Target, a TNase-like domain-containing protein from Burkholderiales: MRVIDGDTVAVLSADRKMTRCRLYGIDAPEKGQAYGEVSKKSLSDLAYRKVLDVRLTGTDRYGRAICRLLLDGVDINREQVARGMAWVYRRYSQDRAYFDAEAGARSQRLGLWAGTNPVPPWDFRRQ

Starting antibody Fv, with heavy (HC) and light (LC) chains each numbered sequentially: VH: EVQLVESGGGLVKPGGSLKLSCAASGFTLGLYYMSWVRQTPEKRLEWVAMIEDGDGKTYYPDSVKGRFTISRDNAKNTLYLQMSSLRSEDTAMYYCARSLATQLFTYWGQGTLVTVSS VL: DIQMTQSPASQSASLGESVTITCLASQTINSYLAWYQQKPGKSPQLLIYAASSLRDGVPSRFSGSGSGTKFSFKISSLQAEDFVSYYCQQSFEVPSTFGGGTKLEIK

Modelled complex:
């Protein structure tokens, strides 16, 4: 398994096939954006070299797999948000738990919320 | 299948020492955060030790710090708790648990009983 | 250390009823609260994490809510197997600490 950034991993199945997964419902700070490397490290702490339950939720327009990652029945995508390491990506998520996790991280000023006026990754990409 | 099996509990006098073992199967122990959690006769739960994945940094509450040492042997896939200077309040069922970095205890063993009395 | 005050210590209810258990934290823990179920003679099992998120495979009759210092755990439509013990746990800071537990008994 390889962590590519704060919302993207390459996972290795038991038959040694690599699949690149974008994490469902979240959007992490970009490479070069504030907290980008911290977000990547957070995902690594949660998921690197663990045996995960990888659940395909769909594919994007470019054929990339969109996944929920579970470790021991715990949603890692949500835990990234709860730690202040990713935004909820509203176009993909209607899960109230993700919005609650984001609200909690904001109120506690965790991770990316510690700064003033954090810029969402989708806005950063338009700069 | 993930399994955790504790052993090494027993009766020990105050001031004594005891080493608990937790044999892990179905996963590589050194790749996960691992903890010891105890349950007193009054049914209170208390976390008592944690070891990180990778380099194995360890953490303890003040109640056991300096007396308890968590360790592992990756070749044997086994977690240990070395307990010394035992007190009557250390009497408990000791569980080994697999945890996330966020201190969620997701798989538990069956426990091993430690009784500290004269 | 963060003290978790869980209430009630015991609760009686009938099959099909709903019950609510409360945990109070001595300081804010934001949403870093978990709920565990413990059957007699068994180890605790994680049901809810992050205050309101069900662990995969946990029946939807279990729910959690709250943030900051006050948290609730609810079981809707009680089943016979639900009459066991429940514990809250803060996972906000080291040392992680547990509430005193609630034993749920059938009337």
């Amino acid at each position: 398994m390889r962590v590519i950034d704060g919302d993207t991993v390459a996972v290795l199945s038991a038959d040694r096939k690599m699949t690149r997964c974008r994490l469902y419902g979240i959007d992490a700070p970009e490479k070069g954006q504030a907290y980008g490397e911290v977000s990547k490290k957070s995902l690594s702490d949660l998921a690197y070299r663990k045996v995960l339950d990888v659940r395909l939720t769909g594919t994007d327009r470019y054929g990339r797999a969109i996944c929920r990652l579970l470790l021991d029945g715990v949603d890692i995508n949500r835990e990234q948000v709860a730690r202040g390491m990713a935004w909820v990506y509203r176009r993909y998520s209607q899960d109230r738990a993700y919005f609650d996790a984001e609200a909690g991280a904001r109120s506690q000023r965790l991770g990316l919320w510690a700064g003033t006026n954090p810029v969402p990754p989708w806005d950063f990409r338009r700069q | 299948e993930v399994q955790l099996v504790e052993s090494g509990g027993g009766l020990v006098k105050p001031g004594g020492s005891l080493k608990l073992s937790c044999a892990a199967s179905g996963f590589t122990l050194g790749l996960y955060y691992m903890s010891w959690v105890r349950q007193t006769p009054e049914k209170r739960l208390e976390w008592v030790a944690m070891i990180e994945d990778g380099d194995g940094k360890t953490y303890y509450p003040d109640s056991v710090k300096g007396r308890f040492t968590i360790s592992r042997d990756n070749a044997k896939n086994t977690l240990y708790l070395q307990m010394s200077s035992l007190r009557s309040e250390d009497t408990a069922m000791y569980y080994c648990a697999r945890s996330l970095a966020t201190q969620l205890f997701t798989y538990w063993g069956q426990g091993t009983l430690v009784t500290v009395s004269s | 250390d963060i003290q978790m005050t869980q209430s009630p210590a015991s609760q009686s209810a009938s099959l099909g009823e709903s019950v609510t258990i409360t945990c109070l934290a001595s300081q804010t823990i934001n949403s870093y609260l978990a709920w565990y179920q413990q059957k007699p003679g068994k180890s605790p099992q994680l049901l809810i994490y992050a205050a309101s998120s069900l662990r995969d495979g946990v029946p939807s009759r279990f729910s959690g809510s709250g943030s900051g210092t006050k948290f609730s755990f609810k079981i809707s439509s009680l089943q016979a197997e639900d009459f066991v013990s429940y514990y809250c746990q803060q996972s906000f800071e080291v040392p992680s600490t547990f509430g005193g537990g609630t034993k749920l008994e059938i009337k």

All structures and binding effects here were inferred by computation, not observed in experiments.

## Mutant 1

The mutations were HC L31→D/A101→L. HC L31, in CDR-H1, had packed against target R49 and made a backbone hydrogen bond to target K50, while HC A101, in CDR-H3, had only grazed target D45 and R83. Introduced into the starting binder, the pair improved predicted affinity and was carried forward.

HC D31 kept the leucine's contacts and added a salt bridge to target R49, and HC L101 reached target L46. HC L104 lost its packing on target V74, and LC Y32 its hydrogen bond to the target A82 backbone. Charge pairing, hydrophobic contact or both may have outweighed those losses.

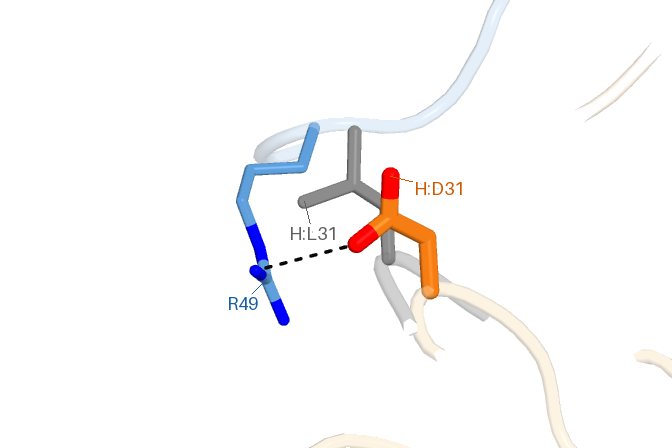
HC L31→D beside target R49, with the old side chain gray, the new one orange and the target blue. Throughout, dashed lines are the polar contacts of just the one model drawn; the text goes by what most predictions agree on, which may be fewer bonds.

## Mutant 2

HC Y107→Q/LC Y32→F replaced a CDR-H3 tyrosine lying against target D72 and a CDR-L1 tyrosine that brushed target Q108. The mutations rendered the binder less potent in the prediction and were dropped.

HC Q107 still packed on target D72, and LC F32 had no stable contact. These small differences did not explain the decline.

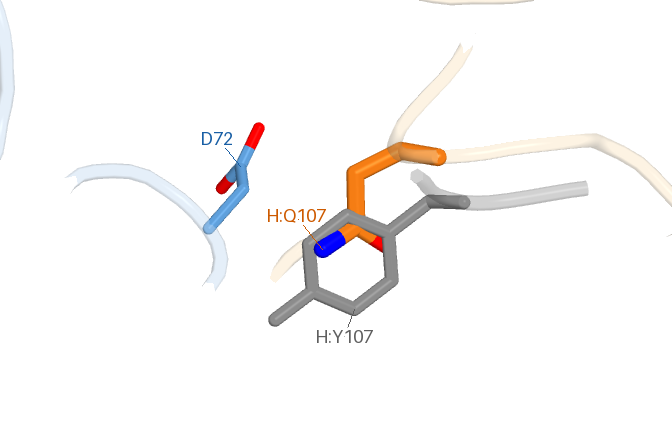
HC Y107→Q beside target D72.

## Mutant 3

HC T106→N/LC S52→A was evaluated. HC T106, in CDR-H3, had packed against and hydrogen-bonded to target D72; LC S52, in CDR-L2, had just reached target D100. This binder was predicted to bind far more weakly than the best design so far and was discarded.

It could not be placed reliably on the target. Asparagine can donate hydrogen bonds, but its geometry may not reproduce that of threonine's hydroxyl.

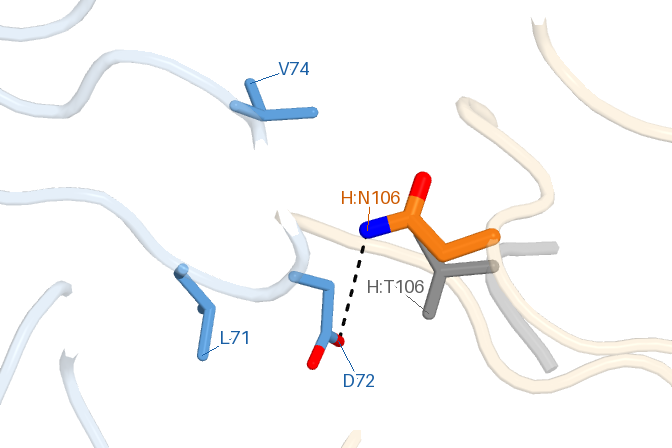
HC T106→N with target L71, D72 and V74.

## Mutant 4

HC L101→I/LC Y49→F altered the leucine against target L46 and a framework tyrosine that packed on target V74 and hydrogen-bonded to the target D75 backbone. Were the pair adopted, the target was expected to be held more weakly, so it was set aside.

HC I101 touched target D45 and L46. LC F49 packed on target V74 and D75 without the hydrogen bond. HC L104 regained target V74 and the LC A50 backbone bonded to target R78, apparently too little to offset the missing hydroxyl or isoleucine's different branching.

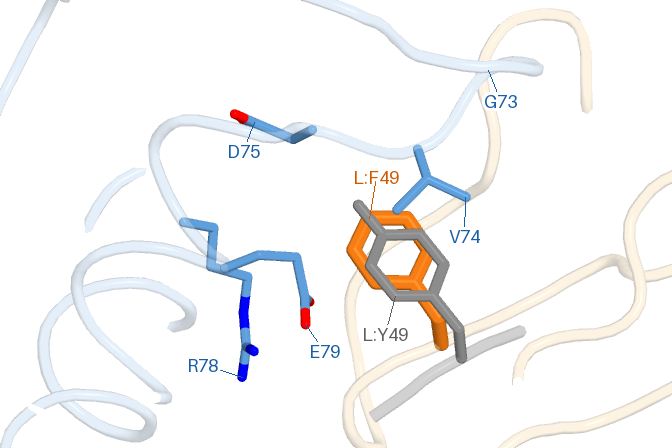
LC Y49→F with target G73, V74, D75, R78 and E79.

## Mutant 5

In HC L100→Y/LC Y49→H, the CDR-H3 leucine had rested on target L71 and V74, and the tyrosine had engaged target V74 and the D75 backbone. Together, the mutations severely compromised predicted affinity and were not kept.

No dependable complex emerged. Tyrosine may have been too bulky for the leucine's site, or histidine too short to reach the target backbone.

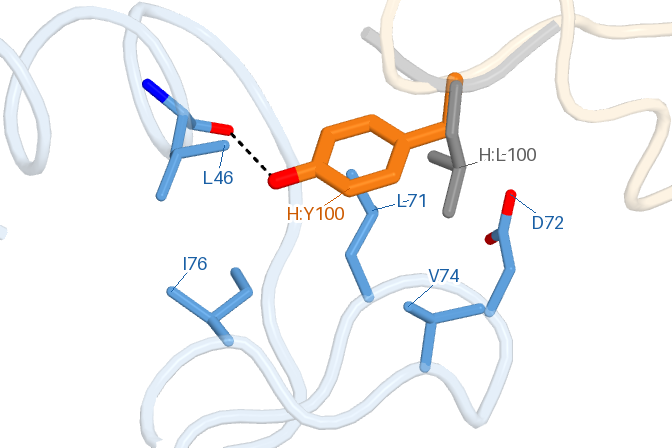
HC L100→Y with target L46, L71, D72, V74 and I76.

## Mutant 6

HC L104→Q/Y107→N changed a CDR-H3 leucine then lacking steady target contact and the tyrosine against target D72. The pair rendered the modelled binder far less potent and was rejected.

HC Q104 hydrogen-bonded to target R78, but HC N107 only skimmed target D72, and the binder shifted. LC Y49 picked up packing on target D75, while HC D31 and HC D53 lost their bonds to target K50, as did LC N30 to target Q108. The original residues may have supported the shape of CDR-H3, and through it the wider interface.

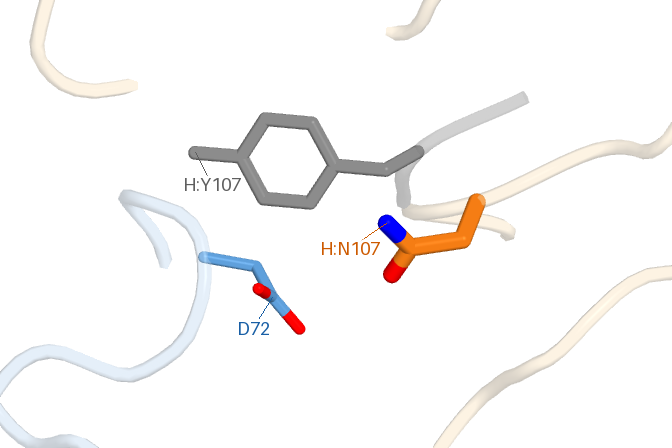
HC Y107→N beside target D72.

## Mutant 7

Next evaluated was HC T106→R/Y107→L, replacing neighbors that both packed on target D72, the threonine also hydrogen-bonding to it. Predicted binding was much weaker than for the best design so far, which stayed in place.

The binder's position became uncertain. Arginine complements aspartate in charge, but may have been too long here, particularly with HC R98 already forming a salt bridge to target D72.

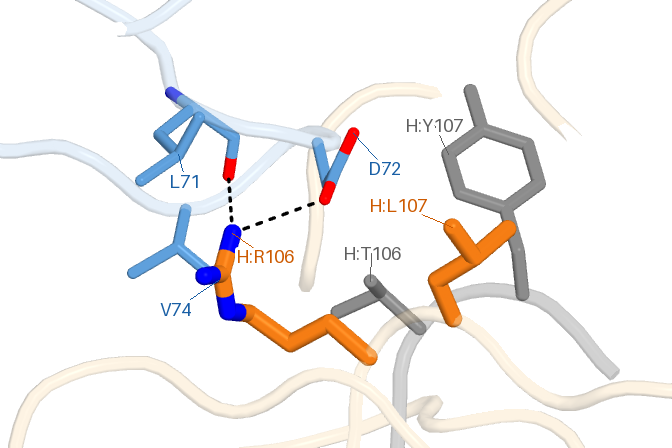
HC T106→R/Y107→L with target L71, D72 and V74.

## Mutant 8

HC L104→N/T106→N replaced the leucine without steady contact and the threonine bonded to target D72. If these were adopted, the target was predicted to be held far more weakly, and neither was retained.

There was no trustworthy structure to inspect. Both positions had featured in earlier steep declines, so either could have been responsible.

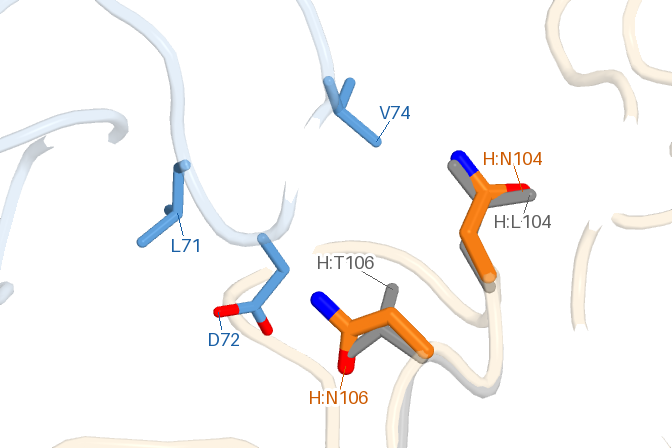
HC L104→N/T106→N laid onto the earlier design's pose, with target L71, D72 and V74.

## Mutant 9

The mutations were HC Y32→H/Y107→K. HC Y32, in CDR-H1, had packed on target K50 and hydrogen-bonded to the target V51 backbone; HC Y107 had lain against target D72. With both introduced, predicted affinity was roughly conserved, and the best design so far stood.

The new residues kept the packing, but the bond to target V51 and the salt bridge from HC D53 to target K50 disappeared. Lysine's positive charge near target D72 may have compensated, although no salt bridge formed there.

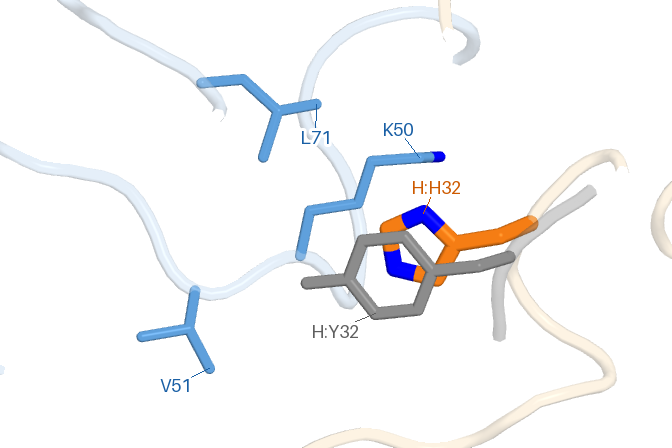
HC Y32→H with target K50, V51 and L71.

## Mutant 10

HC Y32→F/L101→I altered the tyrosine engaging target K50 and V51 and the leucine against target L46. The pair rendered the binder less potent by prediction and was dropped.

HC F32 kept only its packing on target K50, and HC I101 met target E79 instead of L46. The HC D53 salt bridge and the LC S53 hydrogen bond to target R78 were lost, though HC L104 and LC Y32 recovered their contacts with target V74 and A82. Both mutants carrying HC I101 had declined, hinting that leucine fitted better.

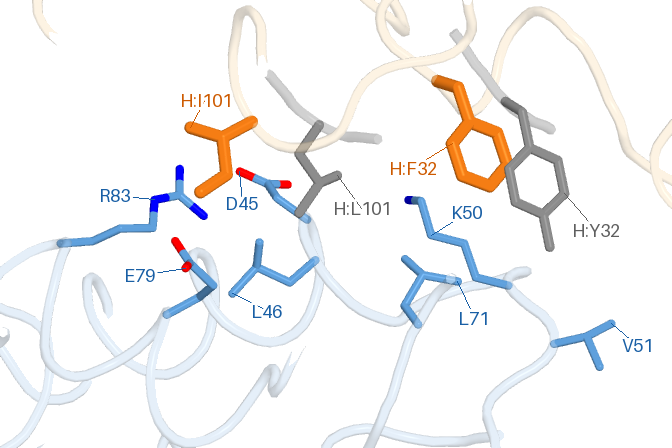
HC Y32→F/L101→I with target residues including L46, K50, V51 and E79.

## Mutant 11

HC T106→I/Y107→N was evaluated, again changing the neighbors that contacted target D72. This binder was computed to bind far more weakly than the best design so far and was discarded.

Its placement was unresolved. Isoleucine shares threonine's branching but has no hydroxyl to offer a carboxylate, and asparagine gives up tyrosine's broad packing surface; either could have mattered.

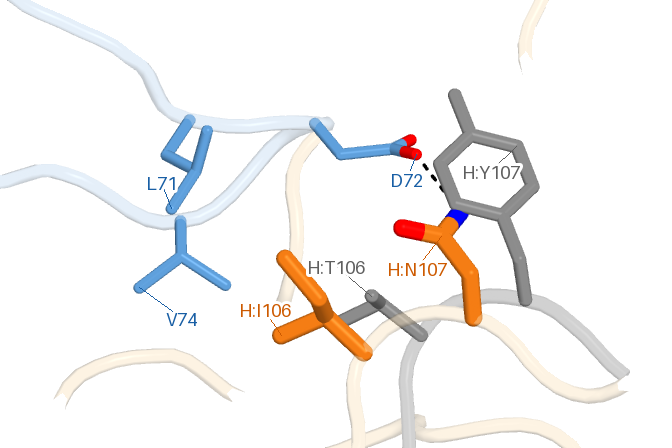
HC T106→I/Y107→N with target L71, D72 and V74.

## Mutant 12

HC T106→Q/LC R55→K changed hydrogen-bond partners of target D72 on both chains. LC R55, in CDR-L2, had bonded to that residue's backbone and packed on target G73. Were the pair adopted, the expected hold on the target would be much weaker, so it was left out.

No convincing binding orientation was found. Both mutations kept the general chemistry but changed the reach, suggesting that this target loop required precise geometry.

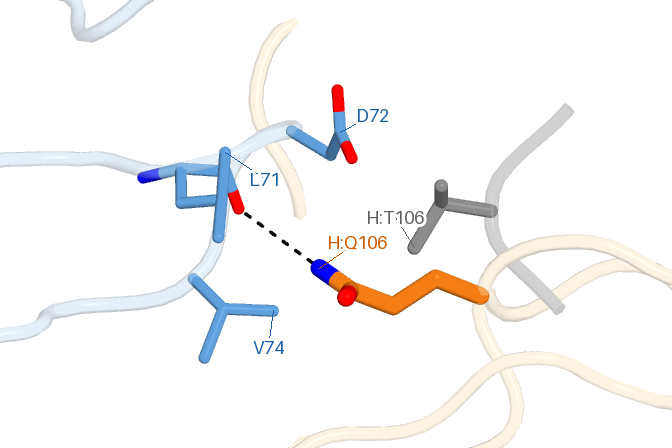
HC T106→Q with target L71, D72 and V74.

## Mutant 13

HC L100→P/LC Y32→K replaced the leucine on target L71 and V74 and the tyrosine at the edge of target Q108. Introduced into the binder, the mutations gave an improved predicted affinity, and this became the best design so far.

HC P100 packed on target L71 and D72, whereas LC K32 had no lasting contact. Proline may have fitted compactly and stiffened CDR-H3 in a suitable shape, though an indirect contribution from the lysine could not be excluded.

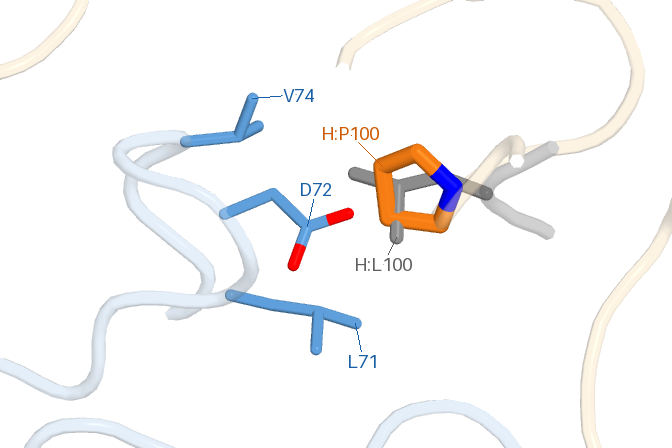
HC L100→P with target L71, D72 and V74.

## Mutant 14

HC T106→I/LC S52→H altered the threonine bonded to target D72 and the serine in glancing contact with target D100. The pair rendered the binder far less potent in the model and was rejected.

LC H52 packed on target R96, A97 and D100, hydrogen-bonding to D100 and the A97 backbone. HC I106 still packed on target D72, but without a hydrogen bond. Since every mutant lacking HC T106 had fallen sharply, that loss probably outweighed the new contacts, although it was never tested alone.

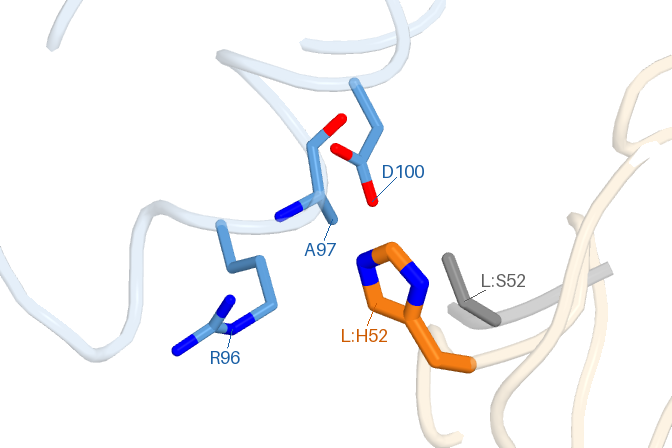
LC S52→H with target R96, A97 and D100.

## Mutant 15

HC Y32→F/LC F92→Y was evaluated. The tyrosine had engaged target K50 and the V51 backbone, while the CDR-L3 phenylalanine no longer had a steady contact. This binder was predicted to bind about as strongly as the best design so far and did not replace it.

LC Y92 made no stable contact either. HC F32 packed on target K50, but the bond to target V51 and the HC D53 salt bridge were again lost. They appeared dispensable in this setting, which added to the suspicion of HC I101 in mutant 10.

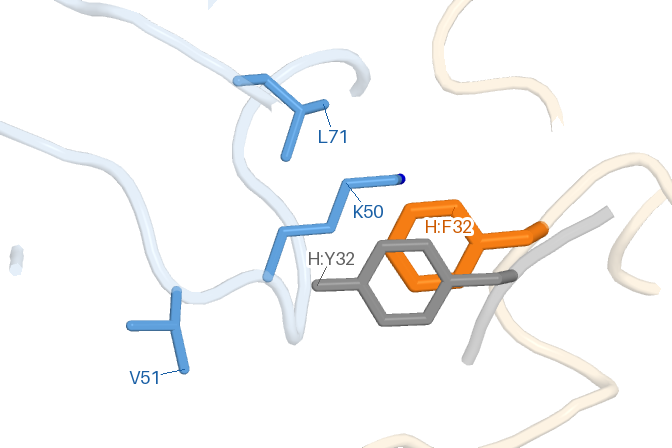
HC Y32→F with target K50, V51 and L71.

## What the predictions favored

The best design overall was mutant 13, carrying HC L31→D/L100→P/A101→L and LC Y32→K. It had a confidently modelled interface and was predicted to bind far better than the starting antibody.

Final sequence: VH: EVQLVESGGGLVKPGGSLKLSCAASGFTLGDYYMSWVRQTPEKRLEWVAMIEDGDGKTYYPDSVKGRFTISRDNAKNTLYLQMSSLRSEDTAMYYCARSPLTQLFTYWGQGTLVTVSS VL: DIQMTQSPASQSASLGESVTITCLASQTINSKLAWYQQKPGKSPQLLIYAASSLRDGVPSRFSGSGSGTKFSFKISSLQAEDFVSYYCQQSFEVPSTFGGGTKLEIK

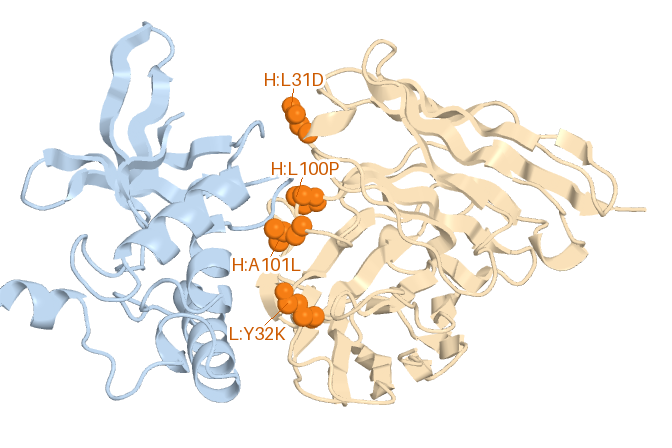
The final complex, with the target pale blue, the binder pale orange and the changed side chains as orange spheres.

The predictions centered on the target loop from L71 to D75, although paired mutations left individual contributions uncertain. Around target D72 they favored a small hydroxyl side chain at HC T106, arginines at HC R98 and LC R55, and compact proline at HC 100. HC 107 suited tyrosine and appeared to tolerate lysine. Target V74 was met by hydrophobic HC L104 and by LC Y49, whose hydroxyl could also bond to the target D75 backbone.

On the flanks, the favored design placed acidic HC D31 and HC D53 against target R49 and K50, with a ring at HC 32 whose hydroxyl seemed optional. LC D56 paired with target R55, and polar LC S53 and LC N30 bonded to target R78 and Q108. Leucine was preferred to isoleucine at HC 101, though its contact with target L46 did not persist in the final model.

The predictions argued above all against replacing HC T106, even when contacts were gained elsewhere. They also disfavored mutants with tyrosine at HC 100, amides at HC 104 or HC 107, or the loss of LC Y49.